# Interface mutations in a minibinder against Aphanomyces peptidylprolyl isomerase

The target was a peptidylprolyl isomerase from Aphanomyces.

Target sequence: MSERMAAAKDESFVAVKVQLAARWKDMGNASFKAKEFRRAMAHYEQGLRLLEVPPSCTYSPDELASVGPVAATLHVNIAACLLNGATFQNRACVDHCTKAIQYDPLNVKARYRRSQAYMKDKEFTLAKQDLADALRMDPSNGTLRACIVILVVNTL

Starting binder sequence: MSDREADRERERLKARARRLLVEAEAAEEKAWRKAESSKDPEEKAEAERQERFFQDGRNILTSVLLANYSPALMRRAVDHFENAYR

Modelled complex:
């Protein structure tokens, strides 16, 4: 029994979880395009639920390579819902972007969206840092350049 | 495979998932309680591995019941858990 459970764990539960989470991501994207941000967020959250492990457990490096991209995207997309939704929750947006960066440290969208939440909280130093980091990762991005200019003009 | 055959297969898989979900939820709680109470590190680690296995099963089976996946993906998910559990 225990040997079979261990073998089954190695035999792609992670791959199945990622495939199922990607379907929830697709459903969330459809709701997002329809501007149904609460419904979109609920779908993304179902995707993240599939990827949970108990507090006593962590994903191995190989498992994180498989899980990380979809987990980061789900978090970034929830952050976008929070920025666009009627119920505006800056702290939740920051927390989701931070989780996305933990899964995918080079995620430009996560840093951009976290900077927008920081700007709304008047945390301008933190916003400038995130935009600078994002621009280093995507130097030709006109949106990031415009955001930094606006932020500099509006502070000190 | 016809759409009617695919629909019948999905319903059989959901019925299996529903039964397995009840078992997975009970086994997850049992594993969690054993991990919390164990004084032997090896026993605790095994209980934690079992807790993760059954939590993965609960999350997968719940998703199978909430979404309308292809029969192939549903079968892969349900069979994988049931074969390892038995």
């Amino acid at each position: 029994m225990s040997e079979r459970m261990a073998a089954a764990k190695d035999e792609s539960f992670v791959a199945v979880k990622v495939q199922l989470a990607a379907r929830w991501k697709d459903m969330g994207n459809a709701s997002f395009k329809a501007k149904e941000f609460r419904r979109a967020m609920a779908h993304y959250e179902q995707g993240l639920r599939l990827l949970e492990v108990p507090p006593s457990c962590t994903y191995s490096p190989d498992e994180l390579a498989s899980v990380g991209p979809v987990a980061a995207t789900l978090h970034v997309n929830i952050a976008a819902c929070l920025l666009n939704g009627a119920t505006f929750q800056n702290r939740a947006c920051v927390d989701h972007c931070t989780k996305a960066i933990q899964y995918d440290p080079l995620n430009v969208k996560a840093r951009y969206r976290r900077s927008q939440a920081y700007m709304k909280d008047k945390e301008f130093t933190l916003a400038k840092q995130d935009l600078a980091d994002a621009l280093r990762m995507d130097p030709s991005n006109g949106t990031l350049r415009a955001c930094i200019v606006i932020l500099v003009v509006n502070t000190l | 495979m016809s759409d009617r055959e695919a629909d019948r297969e999905r319903e059989r898989l959901k019925a299996r998932a529903r039964r397995l979900l009840v078992e997975a939820e009970a086994a997850e709680e049992k594993a969690w309680r054993k991990a919390e109470s164990s004084k032997d590190p090896e026993e605790k680690a095994e209980a934690e591995r079992q807790e993760r296995f059954f939590q993965d099963g609960r999350n997968i089976l719940t998703s199978v019941l909430l979404a309308n996946y292809s029969p192939a993906l549903m079968r892969r998910a349900v069979d994988h858990f049931e074969n390892a559990y038995r």

All structures and effects below were computed rather than measured, and real binding may differ.

## The end of binder helix 2 and the adjoining loop

In silico, L66P/Y69F raised affinity for the target. Binder Y69, in the loop, had packed against target L20 and R23 and hydrogen-bonded to W24. Phenylalanine gave up that bond but lay against all three, suggesting that a nonpolar ring suited this patch. P66 still touched target W24, and binder I60 and V64 gained contacts with target V16 and L20, respectively. The pair became the baseline.

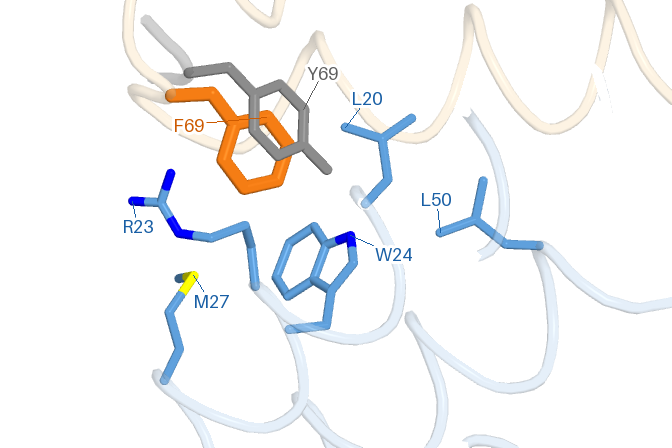
Binder Y69F beside target L20, R23 and W24, with the old side chain gray, the new one orange and target residues blue. In every panel, a dashed line is a polar contact in that particular model; the description keeps to bonds found in a majority of the models.

## The middle of binder helix 2

With N59H/S63M, predicted binding was far poorer. Binder N59 had hydrogen-bonded to the backbone of target R49, while S63 had bonded to target W24 and touched L50. The variant could not be placed reliably, so its contacts were unknown, but larger side chains may have disrupted these close polar pairings.

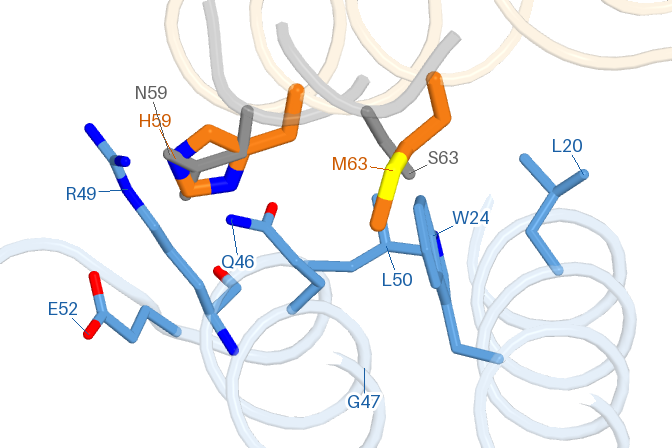
Binder N59H and S63M near target W24, R49 and L50.

R52L/F53E likely made the binder much looser than the baseline. Binder R52 had formed a salt bridge with target E63 and rested along V53, P54, C57 and Y59, while binder F53 had packed against target F13. No dependable complex emerged. Removing the charge pair or putting an acid beside an aromatic ring could each have been costly.

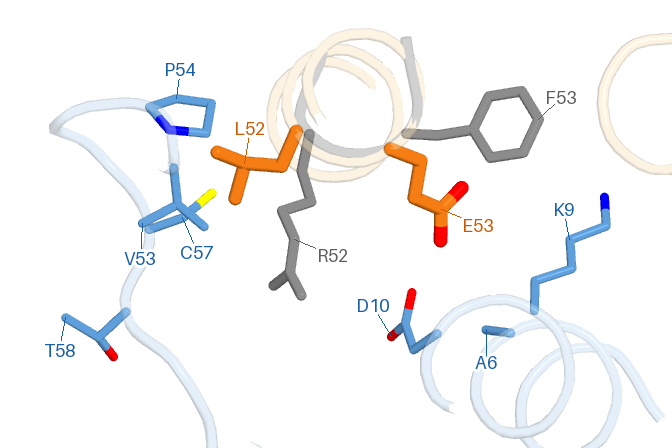
Binder R52L and F53E, laid onto the earlier pose, near target K9, V53, P54 and C57.

Under D56V/N59W, modelled binding was far worse, and the binder's placement was again uncertain. Binder D56 had touched target F13 and formed a salt bridge with K17, which valine could not supply. Tryptophan also put a bulky ring where N59 had bonded to the target backbone. Their effects could not be separated.

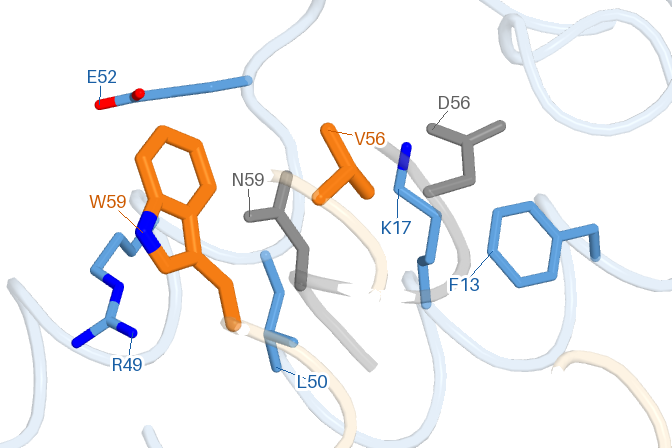
Binder D56V and N59W near target F13, K17, R49 and E52.

## Contacts along binder helices 2 and 3

In silico, Q55S/R76Y increased affinity. Binder S55 kept glutamine's contact with target P54. On helix 3, Y76 stayed against target V16 but lacked arginine's hydrogen bond to Q19. Elsewhere, binder E51 gained a bond to target S56, binder A84 reached target F13, and binder N59 switched its backbone partner from target R49 to E52, although some packing on target P54 and L20 was lost. The benefit may have come from this resettling. Both mutations were carried forward.

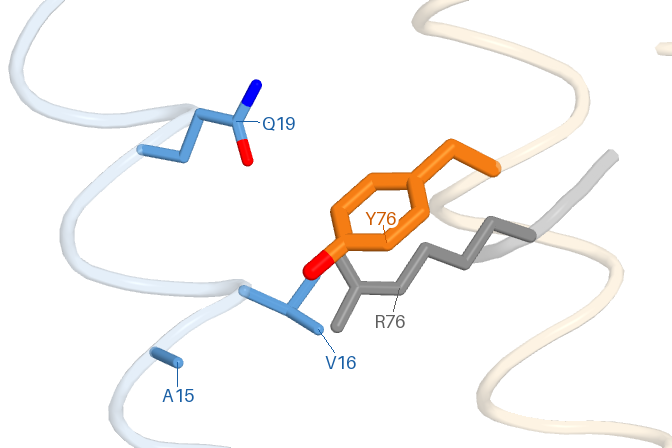
Binder R76Y beside target A15, V16 and Q19.

When N59R/P66L was added, binding was predicted to be better. Binder N59 had touched target L50 and bonded to the E52 backbone. Arginine preserved these contacts, also bonded to the R49 backbone and formed a salt bridge with E52, so its reach and charge plausibly helped. The restored L66 packed on target W24 as proline had, and binder S63 shifted its packing from target L50 to W24. This variant became the baseline.

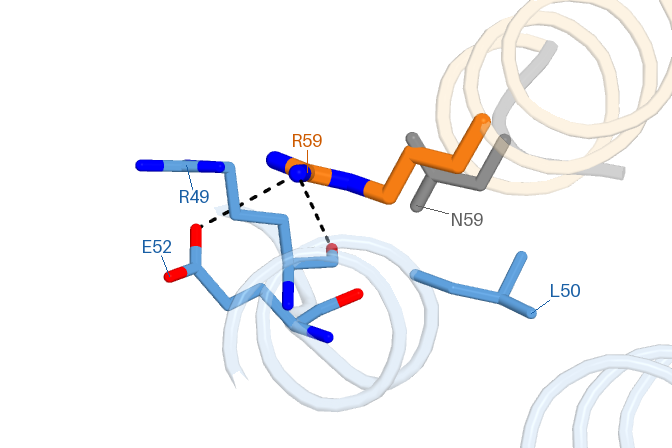
Binder N59R beside target R49, L50 and E52.

R52M/R59Y likely gave a much looser binder than this baseline. Binder M52 packed along target V53, P54, C57 and Y59, and the new tyrosine touched target R49 and L50 and hydrogen-bonded to E52. However, the salt bridges to target E63 and E52 were both gone, suggesting that packing could not replace charge pairing here.

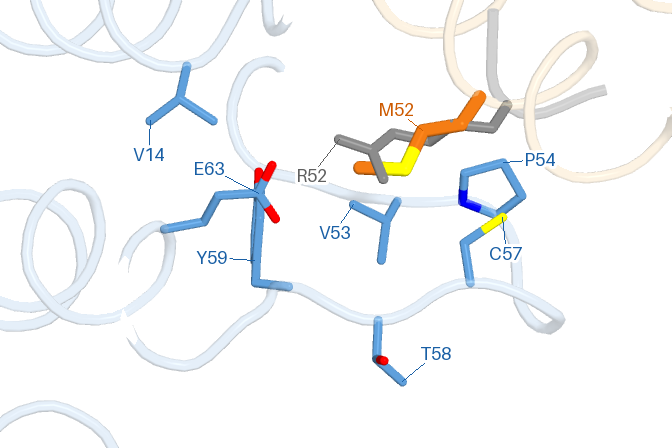
Binder R52M near target V53, P54, C57, Y59 and E63.

Under E46P/E51D, computed binding was essentially unaffected. Binder position 46, on helix 2, made no lasting contact with either side chain. The shorter D51 still touched target P54 but lost the hydrogen bond to S56, which therefore appeared dispensable. The baseline was retained.

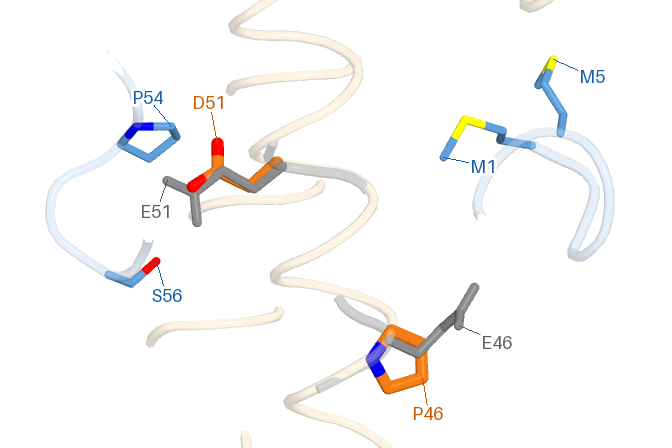
Binder E46P and E51D with target M1, M5, P54 and S56.

In silico, R49I/A77M sharply lowered affinity. Binder I49 packed against target K9, which arginine had only grazed. On helix 3, A77 had rested on target L20, and methionine extended to V16 as well, while binder F69 lost contact with target W24. The larger residue may have wedged the helices apart, though the contacts did not establish a cause.

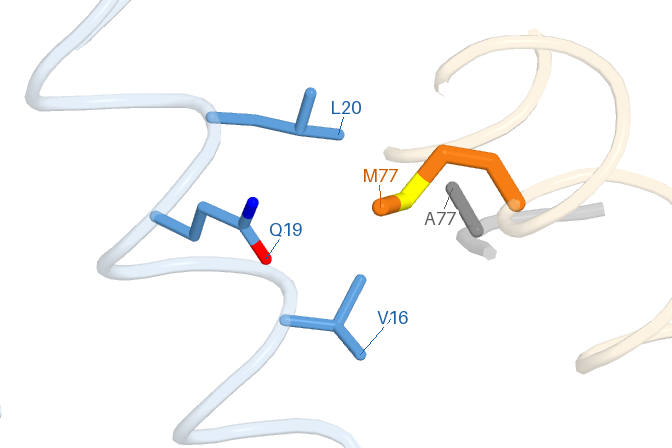
Binder A77M beside target V16, Q19 and L20.

With E48L/H80A, predicted binding was comparable, and the baseline stood. Binder E48 had packed on target S56, whereas leucine only brushed S56 and C57. Alanine likewise kept little of binder H80's contact with target F13 and V16. Neither original contact seemed essential.

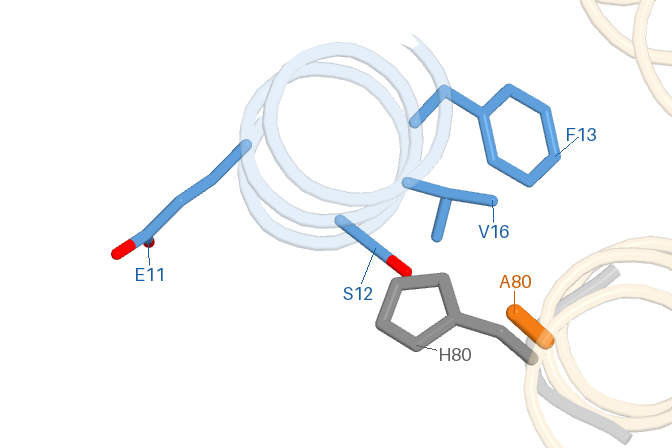
Binder H80A near target E11, S12, F13 and V16.

E48R/D56N likely left the binder neither tighter nor looser, and was not adopted. Binder R48 added a hydrogen bond to target S56. N56 still packed on target F13 and K17, replacing the K17 salt bridge with a hydrogen bond, so a neutral polar group seemed adequate. Binder R52 moved away from the like-charged target K17, left V53 and Y59, and bonded to the T58 backbone.

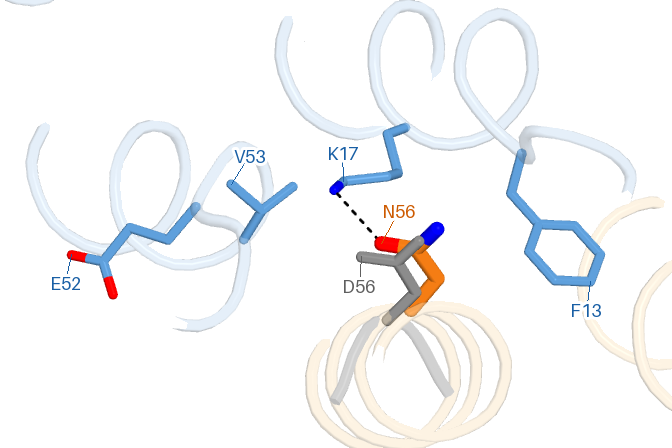
Binder D56N beside target F13 and K17.

Under S63F/Y85Q, modelled binding was far worse. Binder F63 touched target W24, Q46, R49 and L50 but could not make serine's hydrogen bond to W24, and binder L66 and F69 both lost their hold on that tryptophan. The ring may have crowded them out. Near the binder's C terminus, Q85 merely grazed target M5, where tyrosine had made no stable contact.

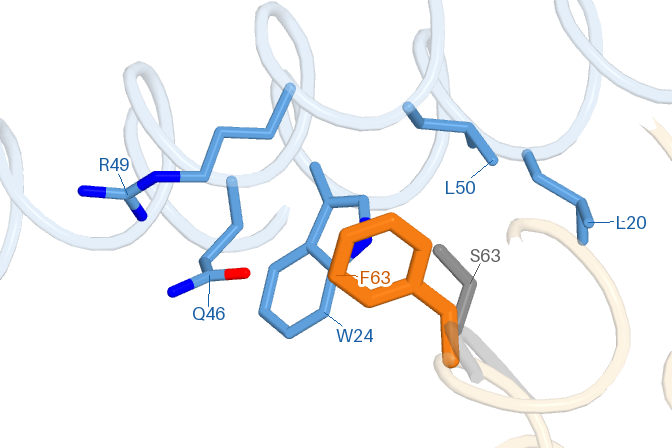
Binder S63F among target L20, W24, Q46, R49 and L50.

## Binder helix 3 and the target's N-terminal region

In silico, Q50E/Y85Q left affinity about the same, and the baseline was kept. Binder position 50, previously without a steady partner, now touched target M1, and binder H80 reached target S12. Q85 made no persistent contact. Its tolerance here pointed to S63F as the likelier cause of the preceding loss.

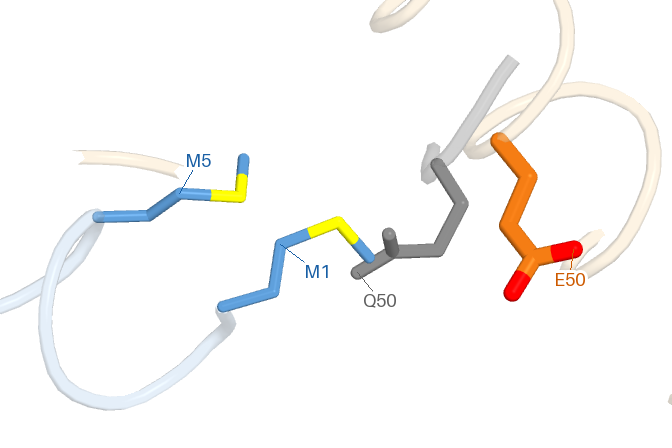
Binder Q50E near target M1 and M5.

With Y76V/F81Y, binding was expected to be comparable, so the baseline remained. Binder Y76 had by now been lying against target V16 and Q19, whereas valine only skimmed Q19. Y81 packed on target F13 as phenylalanine had. A ring thus seemed optional at position 76, and a hydroxyl acceptable at 81.

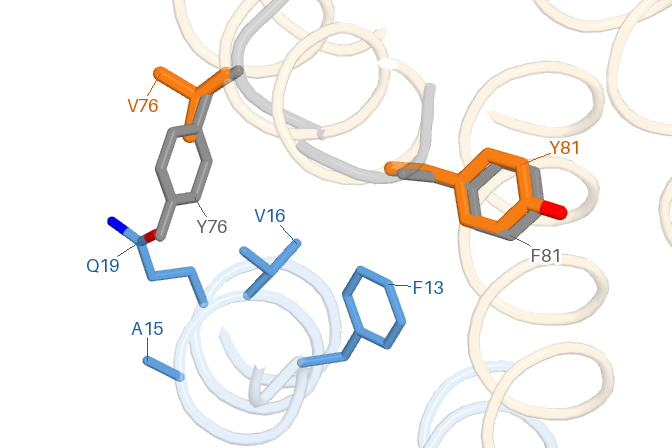
Binder Y76V and F81Y near target F13, V16 and Q19.

Q50L/R86Q likely made the binder no tighter or looser, and was not kept. Neither glutamine nor leucine at binder position 50 engaged the target steadily, and the terminal Q86 gave up only a marginal contact with target R4.

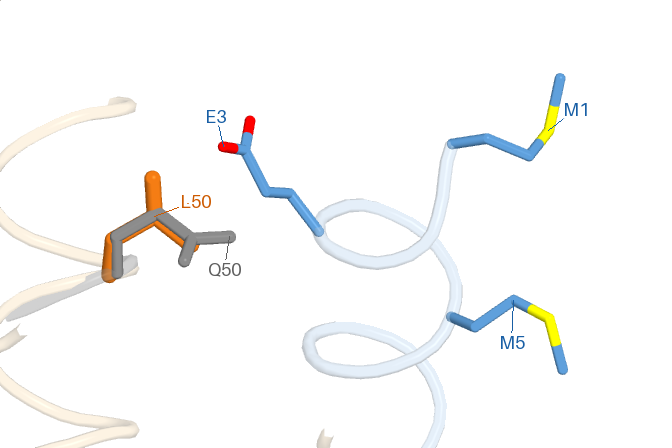
Binder Q50L near target M1, E3 and M5.

Under L66P/L73N, predicted binding was far worse. The binder shifted, and position 73 left target L20 and R23, with the asparagine instead touching F13 and V16 and bonding to the E11 backbone. Binder I60 lost target L20, and S63 and P66 lost W24. Since earlier baselines had tolerated P66, the polar residue at 73 was the likelier cause.

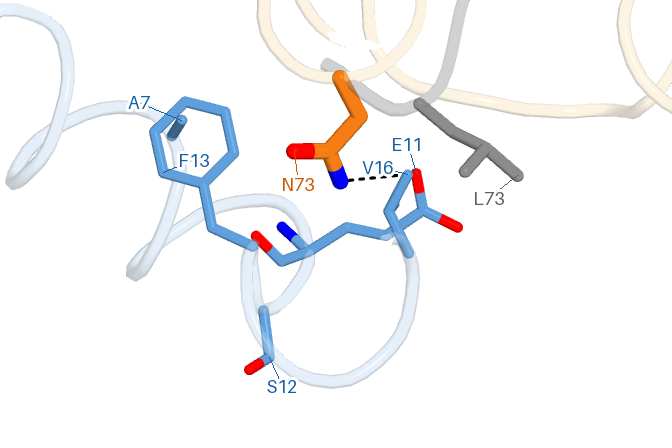
Binder L73N near target E11, F13 and V16, with the old binder laid onto the new pose.

In silico, Q50E/Y76E did not appreciably alter affinity, and the baseline held. Binder E76 gave up tyrosine's packing on target V16 and scarcely reached Q19. Binder E50 hydrogen-bonded to target S2, and binder H80 to target S12. These peripheral changes were either minor or offset one another.

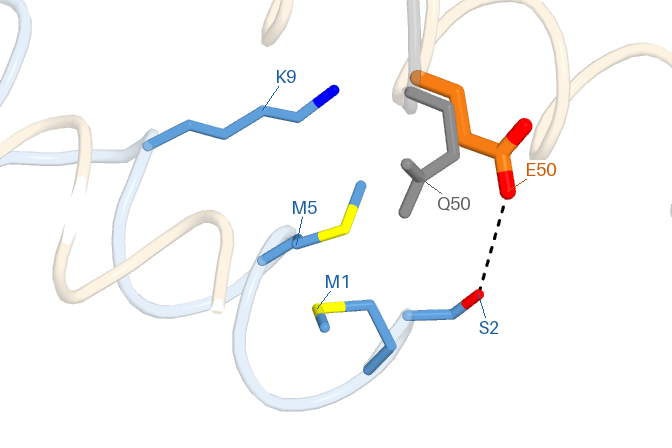
Binder Q50E near target M1, S2, M5 and K9.

With Y76Q/H80A, computed binding was again comparable, and the pair was not adopted. Binder Q76 hydrogen-bonded to target Q19 in place of tyrosine's packing, A80 kept target F13 but lost V16, and binder F69 reached target M27. Both mutated positions appeared to accept varied chemistry.

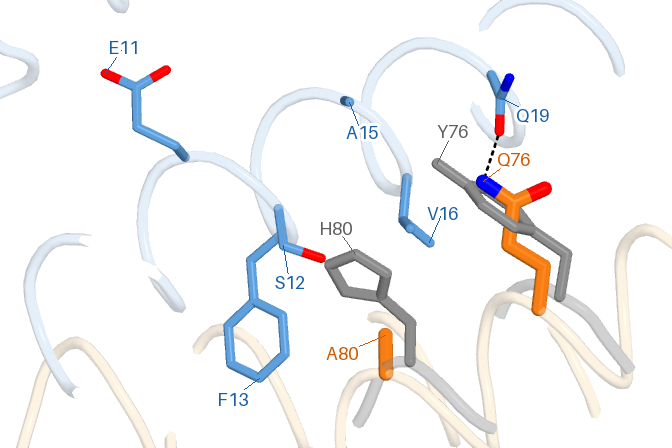
Binder Y76Q and H80A near target F13, V16 and Q19.

## What the target favored

The best design carried Q55S/N59R/Y69F/R76Y, with L66 restored. It was predicted to bind far better than the starting binder, through a confidently modelled interface.

Final binder sequence: MSDREADRERERLKARARRLLVEAEAAEEKAWRKAESSKDPEEKAEAERQERFFSDGRRILTSVLLANFSPALMRYAVDHFENAYR

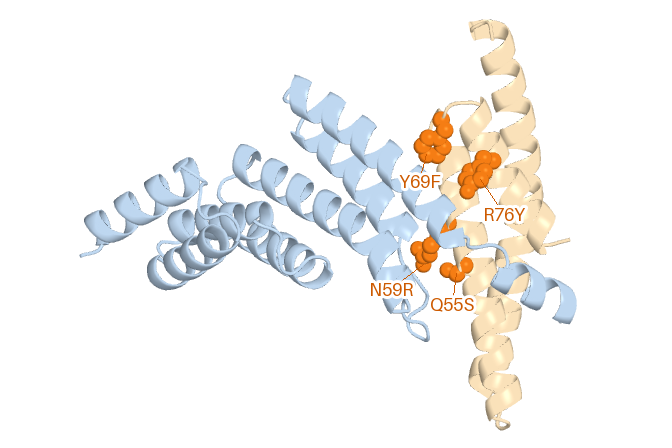
The final complex, with the target pale blue, the binder pale orange and side chains that differ from the start as orange spheres.

The predictions favored nonpolar coverage of target F13, V16, L20 and W24, supplied by binder F53, I60, L66, F69, L73 and an aromatic residue at 81. Small residues appeared to suit the spaces between them, with binder S63 bonding to target W24 and binder A77 resting on target L20. Beside this strip, the predictions favored arginines at binder positions 52 and 59, paired with target E63 and E52, and aspartate or asparagine at 56, facing target K17. Binder positions 46, 48, 50, 51, 76, 80, 85 and 86 tolerated the substitutions tried.

Because mutations came in pairs, individual assignments remained inferences. On that basis, the predictions argued against bulk at binder positions 63 and 77, rings at 59, nonpolar replacements at 52 and 56, an acid at 53 and a polar residue at 73, even where such changes added contacts.